The binder covers a patch of helices and adjoining loops on non-specific lipid-transfer protein 1 from Nicotiana tabacum, where nonpolar side chains lie among small polar groups and arginines. It is an 86-residue minibinder that meets this surface mainly through its first and third helices. All structures and effects on binding described here are computed predictions, not laboratory measurements.

Target sequence: AITCGQVTSNLAPCLAYLRNTGPLGRCCGGVKALVNSARTTEDRQIACTCLKSAAGAISGINLGKAAGLPSTCGVNIPYKISPSTDCSKVQ

Starting binder sequence: MSAKEAKAELDRIFRRMERIAAEDGTKRQARSAKRDFLRFMASLSPTQRRIFIKKFSIIMRALMAALNKMIANGPGDDGDDDEESQ

Backbone model:
Amino acid sequence: AITCGQVTSNLAPCLAYLRNTGPLGRCCGGVKALVNSARTTEDRQIACTCLKSAAGAISGINLGKAAGLPSTCGVNIPYKISPSTDCSKVQ
Amino acid sequence: MSAKEAKAELDRIFRRMERIAAEDGTKRQARSAKRDFLRFMASLSPTQRRIFIKKFSIIMRALMAALNKMIANGPGDDGDDDEESQ
Repeated sequence: AITCGQVTSNLAPCLAYLRNTGPLGRCCGGVKALVNSARTTEDRQIACTCLKSAAGAISGINLGKAAGLPSTCGVNIPYKISPSTDCSKVQ
Repeated sequence: MSAKEAKAELDRIFRRMERIAAEDGTKRQARSAKRDFLRFMASLSPTQRRIFIKKFSIIMRALMAALNKMIANGPGDDGDDDEESQ
């Protein structure tokens, strides 16, 4: 199963974009890597929980940009990256 | 160093680390940013260090993991370590 360390390290390139301190850069590459590594429902639920926690805990995250990140990167993520997401519903 | 000054310096260090992670930073840049962060944390009092770690642990772990990954597997510009020599 994937770990929160793996999830956050894949999406760390997005922090500059999400915190309005830098460009999109390698962000979408990291998003795609996360999607590709989350192969099971369990993996996707773990990833959802990790991202939900990070979205709420990291100061300065633009929650609109976070929620729109799948669309920005052209990937299909079946949940919203948001502190309010119900990760138990993730398939 | 005051609590306010320490927070401002940590914010500057985070901005550097996150930009390196977002862009095609070199292994040398990643090592330098990691070293600066660790030296800064070591310069804090034990109490202030504990407060910062508790408060910012998620972003610290994310950025350190990204920099360590770049150091281990980063884009090929390993030669930049000695770029200034001529």

Each trial changes the best design so far, initially the starting binder, and is compared with it. Changes are always in the binder, and target residues are identified as such.

Binder A62, in helix 3, rests against target T8. Is predicted binding impaired by A62F? No, it is preserved at about the same level, and the change is not kept. The phenylalanine reaches target T8, L11, A12, L15, A54 and I58. Meanwhile, binder R19 gains packing against target G22 and P23, while binder E18 and E23 lose theirs against target R19 and P23, respectively. These shifts along helix 1 may offset whatever the larger side chain adds.

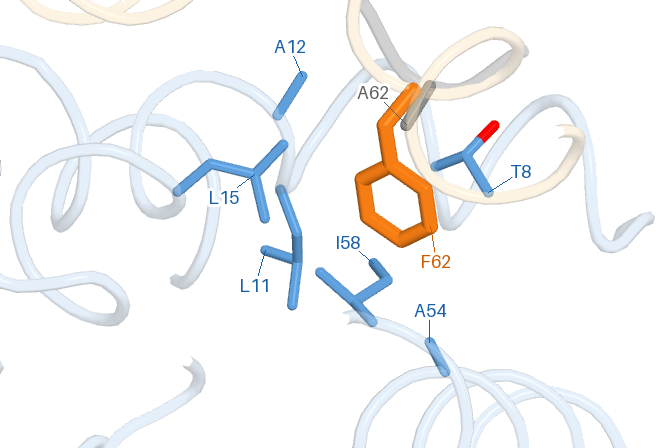
A62F is shown with the old side chain in gray, the new one in orange, and target T8, L11, A12, L15, A54 and I58 in blue. These views use one predicted model apiece and draw its polar contacts as dashes; a bond that most other predictions lack is treated as absent in the text.

In helix 1, binder E18 lies against target L15, A16 and R19, forming a salt bridge with that arginine and a hydrogen bond to target T21. Binder E23 touches target P23, and binder K69, in helix 3, hydrogen-bonds to target N10. Is the E18W+E23Y+K69S variant predicted to bind more tightly than the best design so far? No, far less tightly, and it is dropped. It cannot be placed reliably on the target. Losing the glutamate's polar contacts at position 18 is a plausible cause, though the trial does not separate the changes.

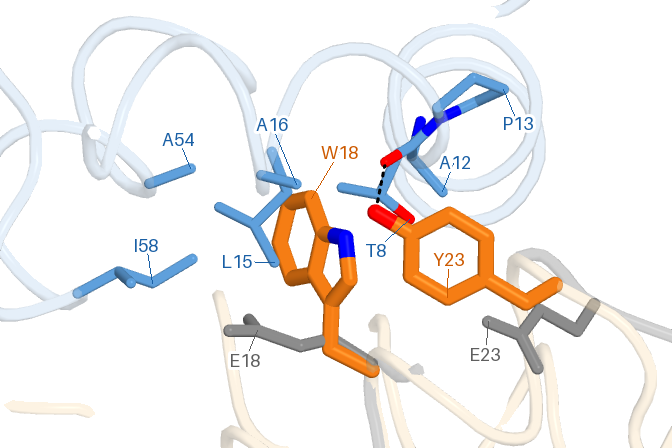
E18W and E23Y are shown with target T8, A12, P13, L15, A16, A54 and I58.

Binder A22, in helix 1, shares a backbone-to-backbone hydrogen bond with target R26, while binder E18 pairs with target R19 and binder A62 touches target T8. In which direction does E18Y+A22V+A62I push predicted binding? Steeply downward, so the set is discarded. No dependable arrangement of the complex emerges. Tyrosine cannot replace the salt bridge, and a branched valine may crowd the closely approaching backbones.

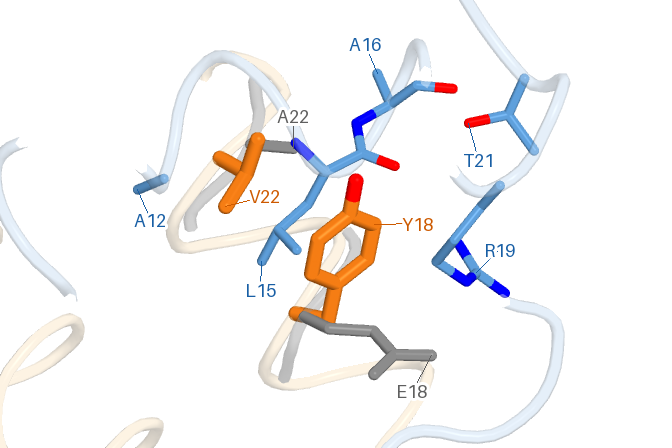
E18Y and A22V are shown with target A12, L15, A16, R19 and T21.

Binder D80 lies in a loop near the chain's end and has no lasting contact with the target. Does D80E make the binder bind better in the model? No, predicted binding stays about the same, and aspartate remains. The glutamate also finds no steady partner, which probably explains the result. Binder R15 and R19 lose their contacts with target T21, at no evident cost.

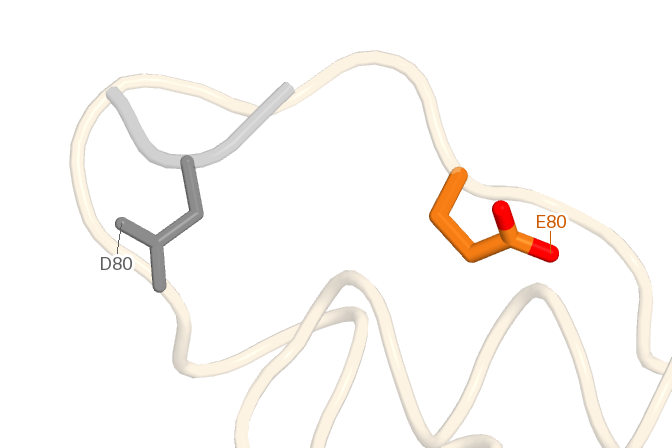
D80E is shown with no target residue close enough to be drawn.

Binder R15, in helix 1, leans on target T21, and binder A62 meets target T8. Is R15T+A62I a help, a hindrance, or neither for predicted binding? A help, and both changes are carried forward. The threonine only grazes target T21, while the isoleucine sits against target T8, A12 and L15. Binder I58 loses contact with target A54. Better filling of the nonpolar patch may explain the gain, but neither change is tested alone, and the neutral result with phenylalanine suggests that more contact at position 62 is not enough in itself.

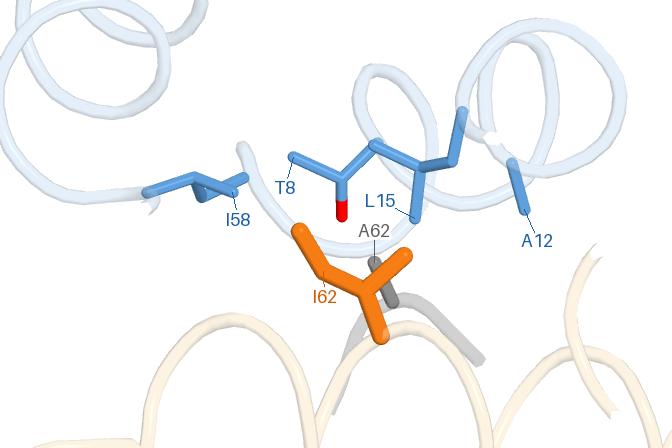
A62I is shown with target T8, A12, L15 and I58.

Binder D24, in the loop after helix 1, lies against target R26 and forms a salt bridge with it. Binder G74, also in a loop, has no steady target partner. Is predicted binding impaired by D24E+G74D? No, it is essentially preserved, and the pair is not adopted. Glutamate keeps both the packing and the salt bridge, and the new aspartate stays out of the interface. Either acidic side chain seems able to reach the flexible arginine.

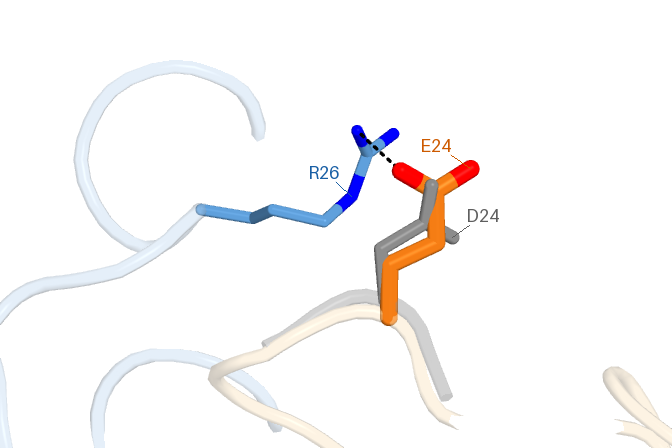
D24E is shown with target R26.

Binder E23, at the end of helix 1, rests on target P23. Is the E23Y variant expected to bind more tightly than the best design so far? No, less tightly, so glutamate stays. The tyrosine still touches target P23, and binder E18 even gains packing against target T21, so the contacts do not explain the decline. Removing a negative charge near the target's arginines is one possible cause.

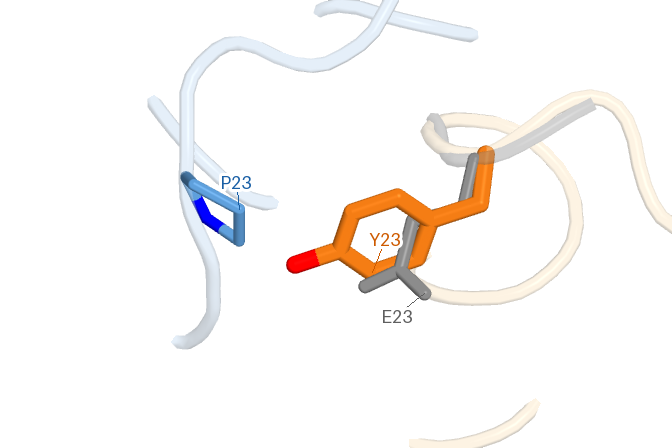
E23Y is shown with target P23.

Binder R19, in helix 1, hydrogen-bonds to the backbone of target T21. Binder D24 pairs with target R26, and binder I58, in helix 3, touches the target's own I58. In which direction does R19L+D24Y+I58W push modelled binding? Downward, and the set is left behind. The leucine merely brushes target A16, T21, G22 and P23, and the tyrosine lies against target R26 without a salt bridge. The tryptophan spreads over target C4, C50, S53, A54, A57 and I58. Its broader contact may fail to repay the lost polar bonds, or its bulk may itself be a burden.

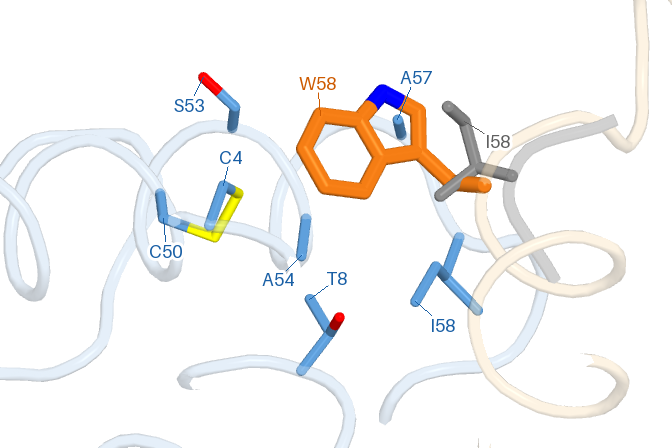
I58W is shown with target C4, T8, C50, S53, A54, A57 and I58.

Binder E18 engages target A16, R19 and T21, binder A22 bonds to the backbone of target R26, and binder I62 covers target T8, A12 and L15. Does E18I+A22Y+I62N improve predicted binding? No, it becomes far worse, and none of these is kept. The binder's position on the target is uncertain. Each change could contribute, by removing a charge pair, crowding a backbone contact or putting a polar amide on a largely nonpolar patch.

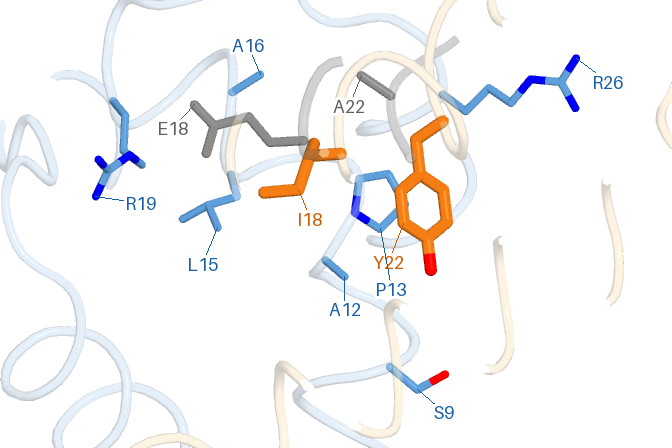
E18I and A22Y are shown with target S9, A12, P13, L15, A16, R19 and R26.

Binder F56, in helix 3, makes only glancing contact with target S59. What is the verdict on F56H for predicted binding: help, hindrance, or neither? A slight help, and it is carried forward. Histidine touches that serine just as lightly, so the contacts offer no clear explanation. A more polar ring may be better suited to this edge of the interface.

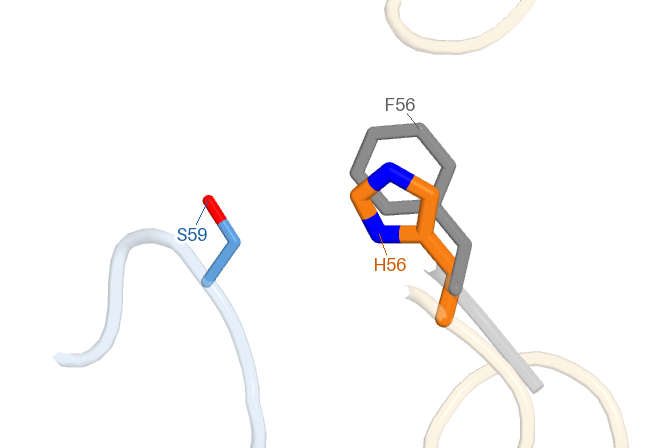
F56H is shown with target S59.

Binder A21, in helix 1, scarcely reaches target A12 and P13. In helix 3, binder I58 meets target I58, and binder I59 lies against target R19 and I58. Is predicted binding impaired by A21V+I58A+I59L? Not at all; it is enhanced, and all three join the best design so far. Valine settles against target A12 and P13, alanine meets target A57, and leucine adds target L15 to the partners of its predecessor. Binder H56 also gains a hydrogen bond to target S59. A closer fit across both helices is the likely reason, though no single change can take the credit.

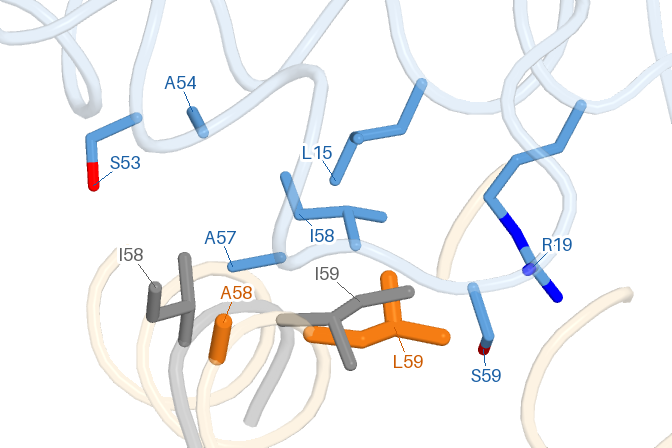
I59L and I58A are shown with target L15, R19, S53, A54, A57, I58 and S59.

Binder V21 now sits on target A12 and P13, and binder E18 retains its contacts with target A16, R19 and T21. Is the E18F+V21F variant predicted to bind more tightly than the best design so far? No, much less tightly, and it is set aside. The model gives no trustworthy placement from which to read contacts. Phenylalanine cannot supply the glutamate's polar bonds, and a second ring may be too large for the space that valine fills.

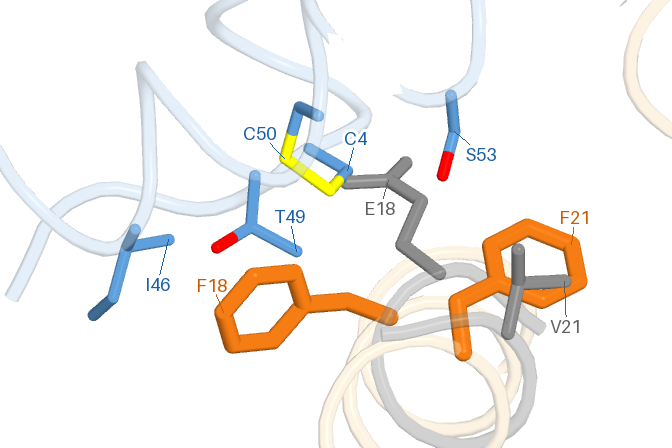
E18F and V21F are shown with target C4, I46, T49, C50 and S53.

Binder T15 touches target T21, binder E18 bonds to target R19 and T21, and binder H56 hydrogen-bonds to target S59. Which way does T15S+E18W+H56Y move computed binding? Sharply downward, so the best design so far stands. The complex has no reliable geometry. Suspicion falls on the loss of binder E18, a feature shared with other large declines, although the accompanying changes could also matter.

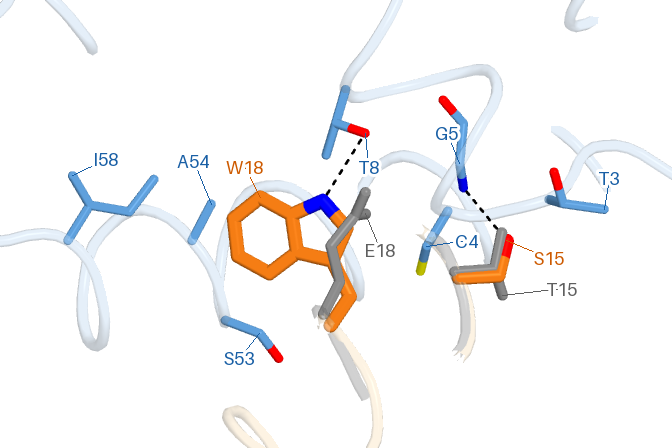
E18W and T15S are shown with target T3, C4, G5, T8, S53, A54 and I58.

Binder A22 holds the backbone of target R26, and binder L59 nestles among target L15, R19 and I58. Is A22V+L59Q expected to make the binder bind better? No, predicted binding is far worse, and the pair is dropped. The binder cannot be positioned with confidence even though it retains E18. Valine is less favorable in a helix than alanine and may disturb the backbone bond, while glutamine brings a polar group to a largely hydrophobic contact. Either or both could be responsible.

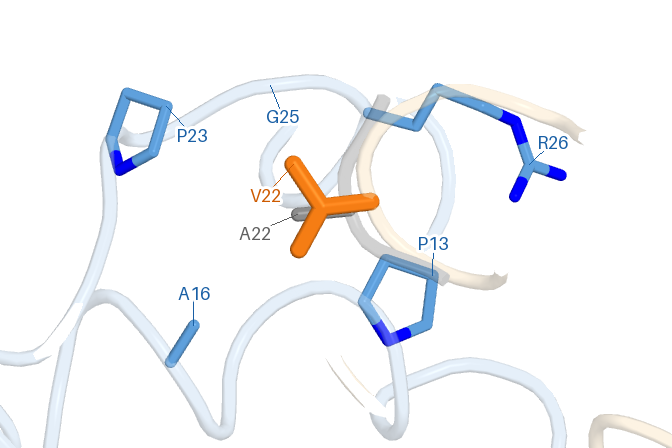
A22V is shown with target P13, A16, P23, G25 and R26.

Binder E18 bonds to target R19 and T21, and binder H56 to target S59, while binder A65, in helix 3, now has no consistent target contact. Is E18I+H56N+A65P a help, a hindrance, or neither for predicted binding? A major hindrance, and it is not retained. The new contacts are too uncertain to describe. Besides the loss of the salt bridge, proline may kink or break helix 3, so even a position without a target partner could affect the interface.

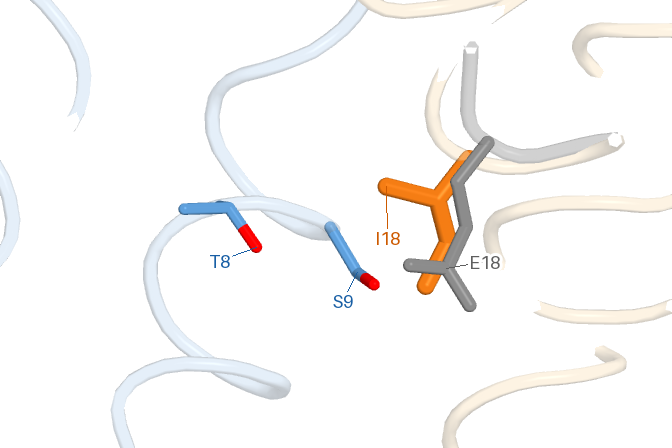
E18I is shown with target T8 and S9.

Binder A3, near the start of helix 1, makes no sustained contact with the target. Does A3L impair predicted binding? No, it stays about level, and alanine remains. The leucine likewise lies outside the interface, which probably accounts for the result. A hydrogen bond appears between binder K69 and target S9 without a clear benefit.

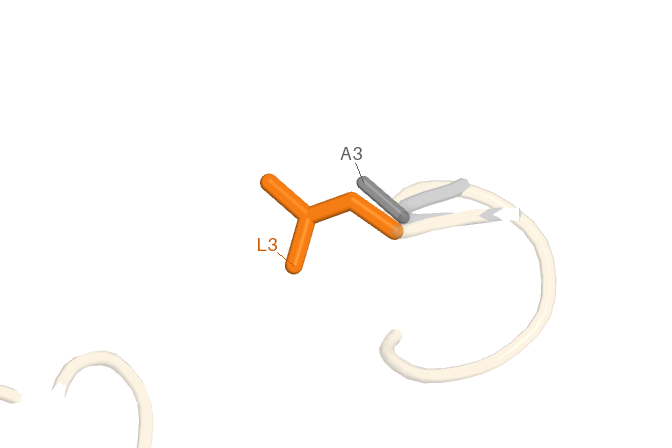
A3L is shown with no target residue near enough to be drawn.

The best design overall carries R15T+A21V+F56H+I58A+I59L+A62I. It is predicted to bind far better than the starting binder, and its interface is modelled with confidence.

Final binder sequence: MSAKEAKAELDRIFTRMERIVAEDGTKRQARSAKRDFLRFMASLSPTQRRIFIKKHSALMRILMAALNKMIANGPGDDGDDDEESQ

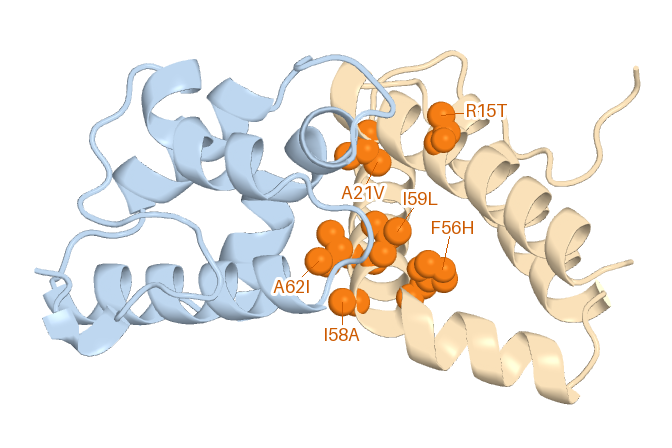
The whole final complex is shown with the target in pale blue, the binder in pale orange, and the side chains that differ from the start as orange spheres.

Along the binder's first helix, the predictions favor glutamate at position 18, paired with target R19 and hydrogen-bonded to target T21, and a small alanine at 22, beside the backbone of target R26. Every variant replacing either fares far worse, though always with other changes present. The favored binder also has threonine at 15 and arginine at 19 against target T21, and valine at 21 over target A12 and P13. Glutamate does better than tyrosine at binder position 23, and either acidic residue serves at 24, next to target R26.

Along the binder's third helix, the predictions favor medium-sized aliphatic side chains, with L59, I62 and L63 together covering target T8, A12, L15, R19 and I58. Alanine fits at binder position 58, against target A57, and histidine is slightly preferred to phenylalanine at 56, beside target S59. The predicted losses, mostly from combined changes, argue against trading the binder's charged contacts for bulky uncharged groups, enlarging position 22, placing polar amides at 59 or 62, or putting proline in helix 3. The models favor a compact nonpolar fit flanked by polar bonds, and show no gain from adding large aromatic side chains.